# Mutational analysis of a nanobody interface with NusB

The nanobody covered a largely helical surface of the transcription antitermination protein NusB from Campylobacteraceae. On this surface, aromatic and aliphatic side chains lay beside acidic residues and the end of a helix that ran into a loop.

Target sequence: MATRHQARQAVVSLLYAYEMGTDSKEFLEEFLEDKKIRNERKTQVVETFNKILEKKDDIDNVFKQHLKDEDISKVGLVERSIIRLGIFEIKFADTDKAVVINEAIELAKELASDTSPRFVNAILDKVSK

Starting nanobody sequence: DVQLVESGGGLVQAGGSLRLSCAASGFNVRFSTMYWGRQAPGKGREWVSGIQAFNGSTAYASSVKGRFTISRDNAKNTLYLQMNNLKPEDTALYYCAKAKYLRGGFDPDEELDYWGQGTQVTVSS

Structure prediction before any mutation:
């Protein structure tokens, strides 16, 4: 069974793929099977992904408030995906902020770059419940 | 375990063509950003071409653009480099590699997770 961290990794990867123009149901099914994300965990990943897209404007309004020039397009695509998931969890999923930030740092170390954990931490730390 | 195995190299006359293959195991090439690089004797590694995770967008070094084509076969988990109009300057050990990170673009100096042993391409005049 996939861990909570692996589920977050999957959501971030799907959000990244969406930004790259890849969002077909067939792609989503193949990716989650490749990551061995099945059953209830698959339902949770798909539901979280869809909710983030549904609330994208609200999430991005929060995101912009913590950027110097309010321009998300200057943020790397992987970092955007991590931060959007983080904002969703803080604002809409009632997840403990410290947990969200720790998970986002780990995701950035794994998926983004050596400078991304600091950036992701700085943004999410400013987000209010 | 992750493994990348290149094949298809050999001796070819200038103007000729070769197709290189990179068989991957231990990960899915569709979900990774993949590269072809090359190294001529006594020289450093040179970025040749890349194909992005997920959407499959491609990029090429200026020295090979229009002559080389990167592609992948997701069902076979294999990366390809079609090389046309080969020149003596293309003589090198060619290797495929997996990028460490996801990206929305290509970086010739990008950190790599894994790379293969390579396959030799020799272009005679």
């Amino acid at each position: 069974m996939a861990t909570r961290h692996q589920a977050r990794q999957a959501v971030v990867s799907l959000l990244y793929a969406y930004e790259m123009g890849t969002d077909s149901k067939e792609f989503l099914e193949e990716f989650l099977e490749d990551k061995k994300i099945r059953n209830e965990r698959k339902t949770q990943v798909v539901e979280t992904f869809n909710k983030i897209l549904e609330k994208k404007d609200d999430i991005d309004n929060v995101f912009k408030q913590h950027l110097k020039d309010e321009d998300i397009s200057k943020v790397g695509l992987v970092e955007r995906s991590i931060i959007r998931l983080g904002i969703f969890e803080i604002k809409f999923a009632d997840t403990d902020k410290a947990v969200v930030i720790n998970e986002a740092i780990e995701l950035a170390k794994e998926l983004a770059s050596d400078t991304s954990p600091r950036f992701v931490n700085a943004i999410l730390d400013k987000v209010s419940k | 375990d992750v493994q990348l195995v290149e094949s298809g190299g050999g001796l070819v006359q200038a103007g000729g063509s070769l197709r290189l293959s990179c068989a991957a195991s231990g990960f899915n090439v569709r979900f990774s950003t993949m590269y072809w690089g090359r190294q001529a004797p006594g020289k450093g590694r040179e970025w040749v071409s890349g194909i992005q995770a997920f959407n499959g967008s491609t990029a090429y070094a200026s020295s090979v653009k229009g002559r080389f084509t990167i592609s992948r076969d997701n069902a076979k988990n294999t990366l390809y480099l079609q090389m046309n109009n080969l020149k003596p300057e293309d003589t090198a050990l060619y290797y495929c590699a997996k990028a460490k990170y996801l990206r929305g673009g290509f970086d010739p100096d990008e950190e790599l997770d894994y790379w293969g042993q390579g396959t030799q391409v020799t272009v005679s005049s």

Residues were numbered sequentially along each chain, without an antibody numbering scheme. All structures were computed, and every judgement of binding came from a prediction rather than a measurement. Each variant was built from and compared with the reference, the best design up to that point.

## p.Leu102Ile + p.Arg103Gln

In CDR3, Leu102 lay against target Tyr16 and shared a backbone hydrogen bond with target Leu111, while the Arg103 backbone bonded to target Tyr16. Replacing both was predicted to be strongly deleterious. No reliable binding mode emerged, and the two effects could not be separated.

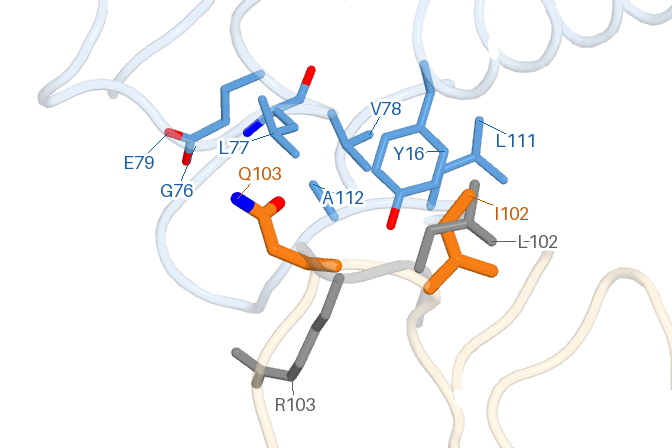
Mutations p.Leu102Ile + p.Arg103Gln, with old side chains gray, new ones orange, and target residues including Tyr16, Val78 and Leu111 blue. Dashes in these pictures mark polar contacts in a single prediction; some don't hold up in repeat predictions, and the text doesn't count them.

## p.Tyr101Ile

Tyr101 of CDR3 rested on target Glu110, Leu111, Ala112 and Ser113, where helix became loop. Isoleucine was predicted to be strongly deleterious, and the nanobody could not be placed with confidence. A smaller, branched side chain probably could not cover this stretch as the ring had.

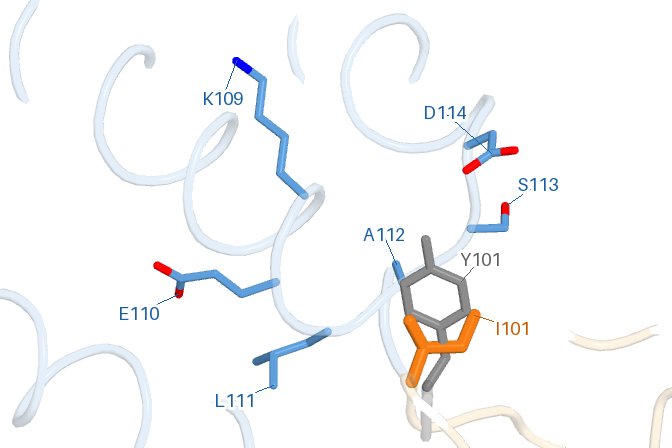
Mutation p.Tyr101Ile beside target Lys109 to Asp114.

## p.Phe31Pro + p.Tyr101Glu

Phe31 of CDR1 contacted target Phe27, Phe31 and Asp34, and was mutated together with Tyr101, which covered the target's helix end. The prediction was strongly deleterious, with no dependable pose. Losing either aromatic ring might have been responsible.

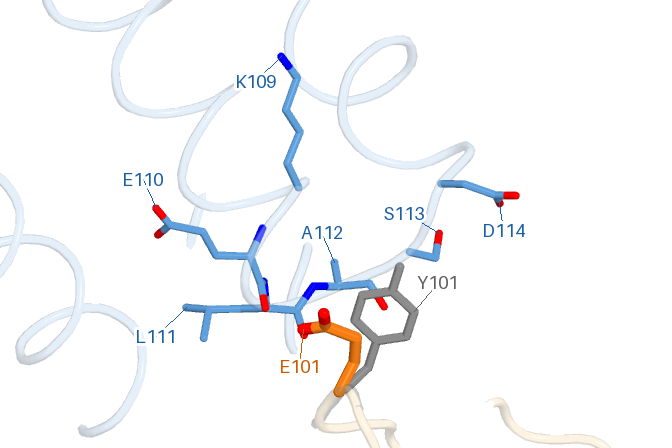
Mutation p.Tyr101Glu near target Lys109 to Asp114, with the variant laid onto the earlier pose.

## p.Phe31Leu + p.Leu102Thr

This variant changed binder Phe31, which met the target's phenylalanine pair, and Leu102, which met target Tyr16. The combination was predicted to be strongly deleterious and left the binding mode uncertain. Both replacements offered less nonpolar surface, a plausible cause at either site.

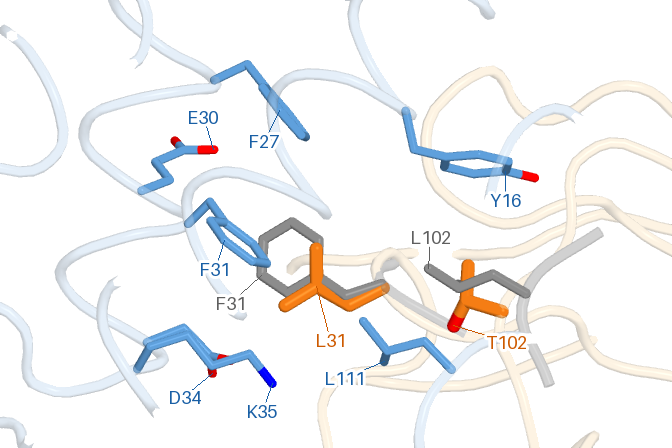
Mutations p.Phe31Leu + p.Leu102Thr laid onto the earlier pose, near target Tyr16, Phe27, Phe31 and Leu111.

## p.Gln52Glu + p.Arg103Gln

Gln52 of CDR2 only grazed target Met20, and Arg103 bonded to target Tyr16 through its own backbone. The pair was predicted to be beneficial and entered the reference. Glu52 now packed against target Met20. Gln103 contacted target Gly76 and Val78, hydrogen-bonded to the Val78 backbone, and shared a backbone bond with target Leu111. Binder Leu102 also reached target Ser13 and Val78. CDR3 may have seated more closely, although neither mutation could be credited alone.

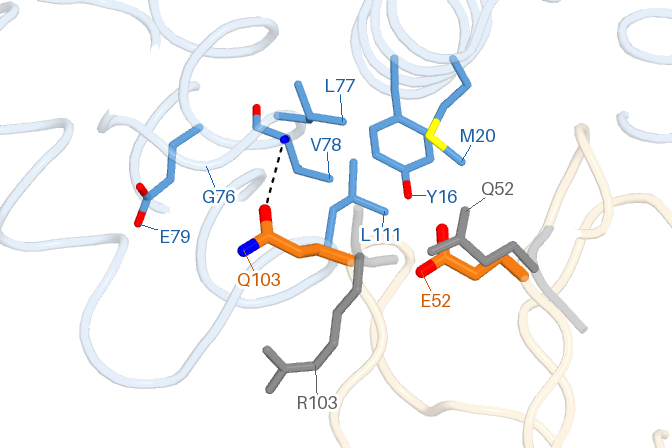
Mutations p.Gln52Glu + p.Arg103Gln with target Tyr16, Met20, Gly76 to Glu79 and Leu111.

## p.Thr33Pro

Thr33 of CDR1 had no persistent contact with the target. Proline was predicted to be beneficial and was carried forward. It made no lasting contact either, and binder Gln103 lost its packing and hydrogen bond with target Val78. The contacts did not explain the gain, though proline may have restrained the backbone usefully.

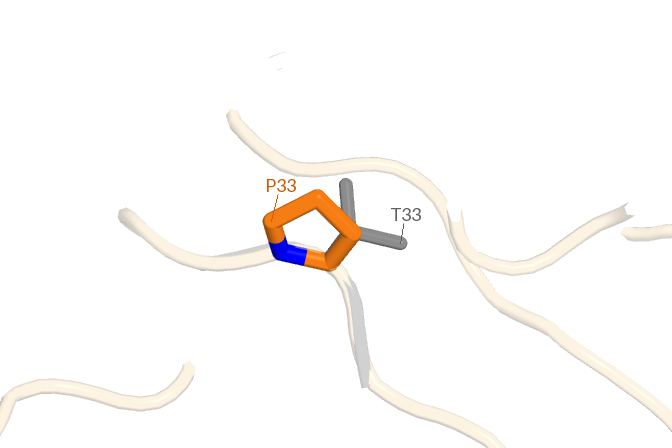
Mutation p.Thr33Pro, with no target residue close enough to be drawn.

## p.Phe31Asn + p.Tyr101Ile

Binder Phe31 still faced the target's phenylalanines, and Tyr101 its helix end. Their joint replacement was predicted to be strongly deleterious, yielding no trustworthy pose. Isoleucine alone had fared similarly, so little could be inferred about asparagine.

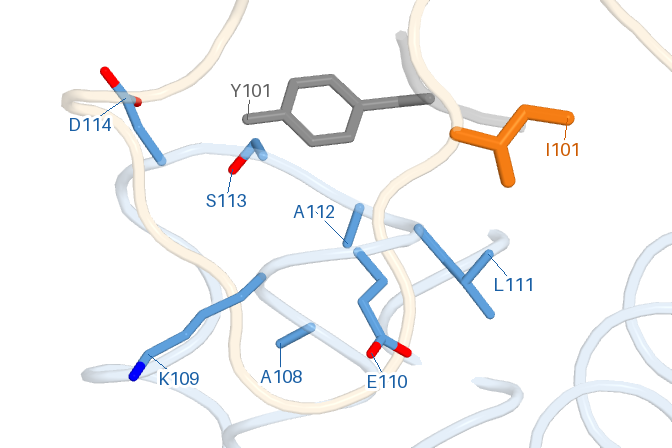
Mutation p.Tyr101Ile near target Ala108 to Asp114, with the variant laid onto the earlier pose.

## p.Glu52Ser + p.Asn55Tyr

In the reference's CDR2, Glu52 now only brushed target Tyr16, while Asn55 packed against target Met20 and hydrogen-bonded to its backbone. A strongly deleterious effect was predicted. Ser52 scarcely reached target Met20, and Tyr55 kept the packing but lost the bond. That loss, or removal of the glutamate, may have outweighed new bonds from binder Gln103 to the backbone of target Leu77 and Val78.

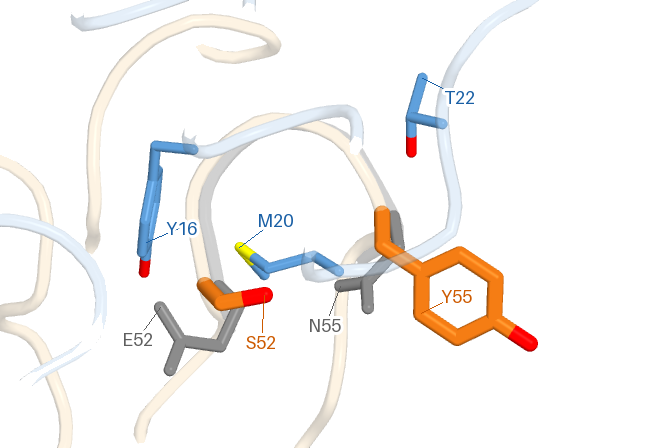
Mutations p.Glu52Ser + p.Asn55Tyr with target Tyr16, Met20 and Thr22.

## p.Phe54Trp

Phe54 of CDR2 sat among target Tyr16, Ala17, Phe27 and Phe31. Tryptophan was predicted to be strongly deleterious, and no convincing complex was obtained. Its larger ring system was probably too bulky for this hydrophobic site.

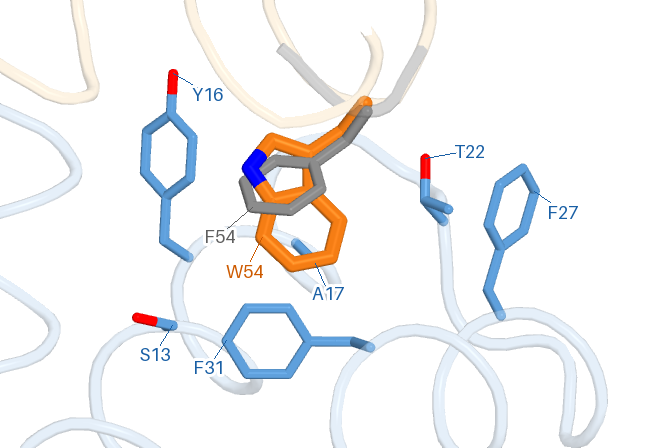
Mutation p.Phe54Trp among target Tyr16, Ala17, Phe27 and Phe31.

## p.Tyr101Leu

Binder Tyr101, spanning target Glu110 to Ser113, was exchanged for leucine. The predicted effect was strongly deleterious. Leu101 retained packing only with target Leu111, suggesting that hydrophobicity without the ring's breadth was insufficient.

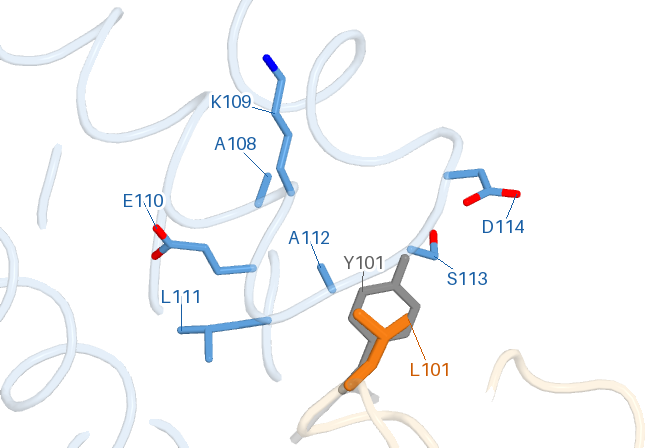
Mutation p.Tyr101Leu beside target Ala108 to Asp114.

## p.Gly105Asn

Gly105 of CDR3 made no sustained contact with the target. Asparagine, predicted to be beneficial, joined the reference. It likewise had no stable partner on the target, so the contacts left the gain unexplained. Reduced loop flexibility was one possibility.

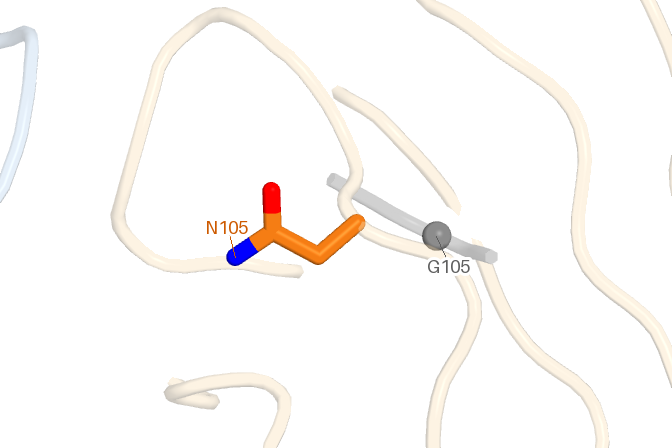
Mutation p.Gly105Asn, with the old binder laid onto the new pose and no target residue near enough to draw.

## p.Leu102Thr

Binder Leu102 packed against target Ser13, Tyr16 and Val78 and kept its backbone bond with target Leu111. Threonine was predicted to be strongly deleterious. It exchanged those interactions for hydrogen bonds to target Tyr16. Binder Tyr101 left target Ala112 and Ser113 and engaged Ser13, Gln103 lost target Tyr16, and Glu52 regained target Met20. The new polar bonds apparently could not replace leucine's role in seating the loop.

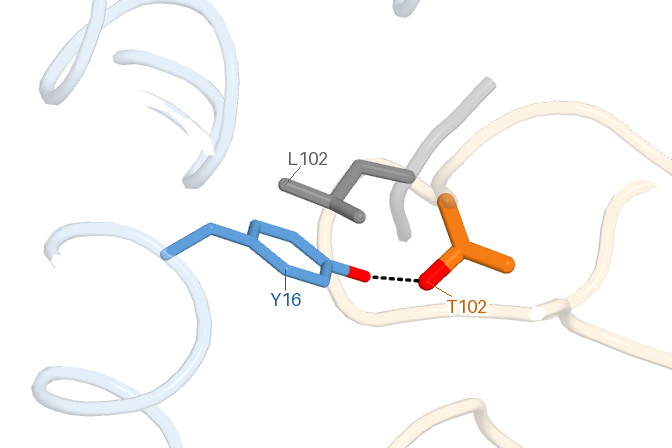
Mutation p.Leu102Thr beside target Tyr16, with the old binder laid onto the new pose.

## p.Tyr101Asn

Besides covering target Glu110 to Ser113, binder Tyr101 now hydrogen-bonded to target Asp114. For asparagine, the prediction was strongly deleterious. Asn101 packed only against target Leu111 and bonded to the backbone of target Ala112. Contacts shifted elsewhere too, with binder Gln103 leaving target Tyr16 and taking over from Leu102 at target Val78. The short amide probably covered too little surface.

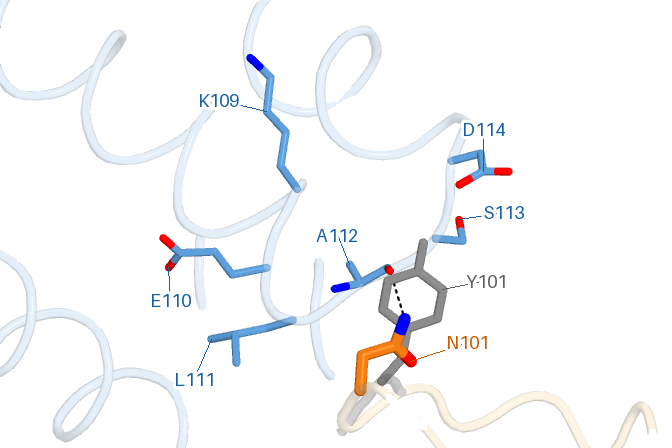
Mutation p.Tyr101Asn beside target Lys109 to Asp114.

## p.Gln103Arg

Binder Gln103, now lying against target Tyr16 and Leu77, was returned to arginine. The reversion was predicted to be neutral, and the reference kept glutamine. Arg103 had the same partners, while binder Phe31 added contact with target Glu30. In this background, side-chain reach seemed to matter more than charge.

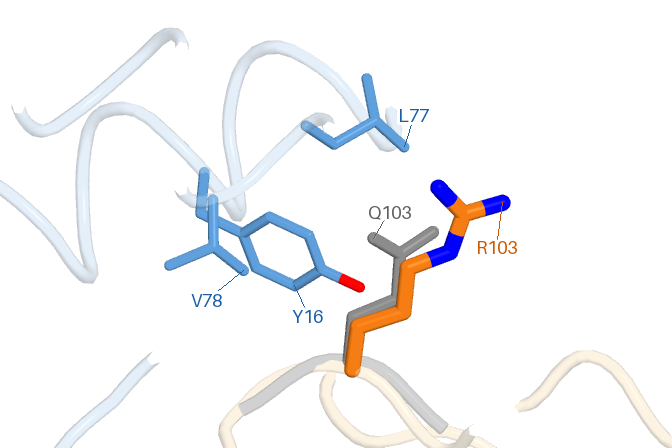
Mutation p.Gln103Arg with target Tyr16, Leu77 and Val78.

## p.Gln103Gly

Glycine removed the same binder side chain from its place against target Tyr16 and Leu77. This was predicted to be deleterious. Gly103 only skimmed target Tyr16, Val78 and Leu111, so lost packing or a looser loop was the likely cause.

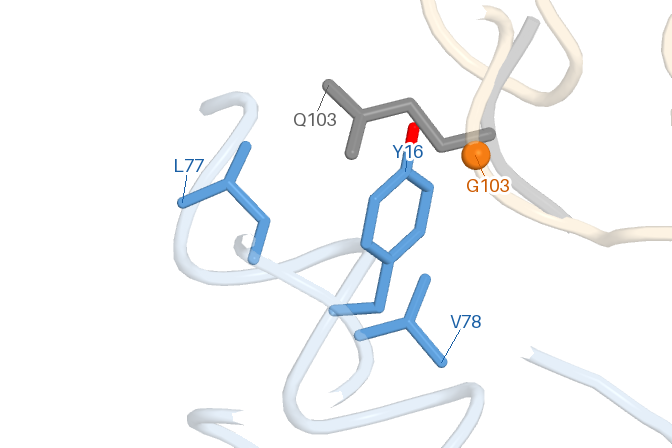
Mutation p.Gln103Gly with target Tyr16, Leu77 and Val78.

## p.Asn28Ser + p.Arg30Gln

In CDR1, Asn28 lightly touched target Asp34, and Arg30 formed a salt bridge with target Glu30. Together, the mutations were predicted to be deleterious. Ser28 gained a hydrogen bond to target Asp34, but Gln30 made only marginal contact with target Phe27 and Glu30. The new bond may not have compensated for the lost charge pair.

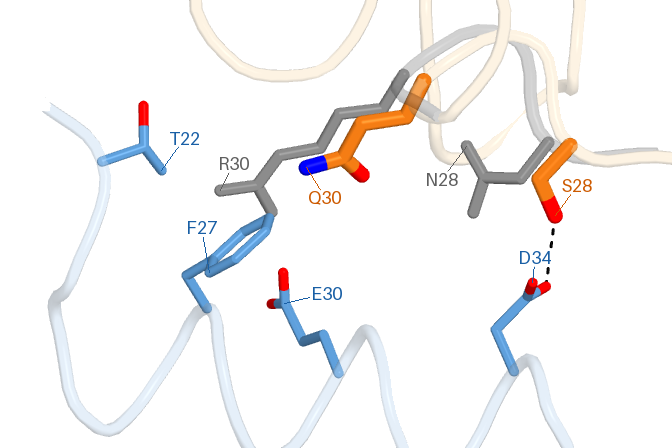
Mutations p.Asn28Ser + p.Arg30Gln with target Phe27, Glu30 and Asp34.

## The resulting design and the preferences of NusB

The best design carried p.Thr33Pro + p.Gln52Glu + p.Arg103Gln + p.Gly105Asn. Its interface was confidently modelled, and the combination was predicted to be strongly beneficial relative to the start.

Final nanobody sequence: DVQLVESGGGLVQAGGSLRLSCAASGFNVRFSPMYWGRQAPGKGREWVSGIEAFNGSTAYASSVKGRFTISRDNAKNTLYLQMNNLKPEDTALYYCAKAKYLQGNFDPDEELDYWGQGTQVTVSS

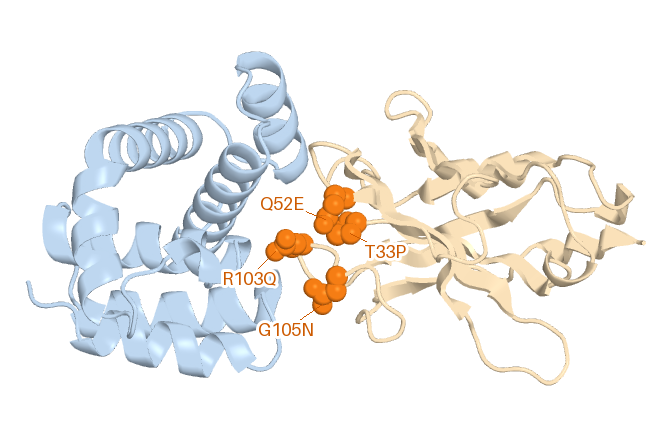
The final complex, with the target pale blue, the binder pale orange and side chains differing from the start as orange spheres.

The predictions favored a closely fitted aromatic and aliphatic core in the binder: Phe54 among the target's rings, Tyr101 across its helix end, and Leu102 against target Tyr16 with a backbone bond to target Leu111. Binder position 103 was best served by a long side chain, either glutamine or arginine.

With less certainty, because they were tested only in pairs, the predictions favored binder Phe31 on the target's phenylalanines, positively charged Arg30 opposite target Glu30, Asn55 bonded to the backbone of target Met20, and Glu52. Binder Pro33 and Asn105 helped without steady target contact. The changes to avoid, by the same predictions, were enlarging Phe54, replacing Tyr101 with a smaller nonaromatic residue, making Leu102 small and polar, and removing the side chain at position 103.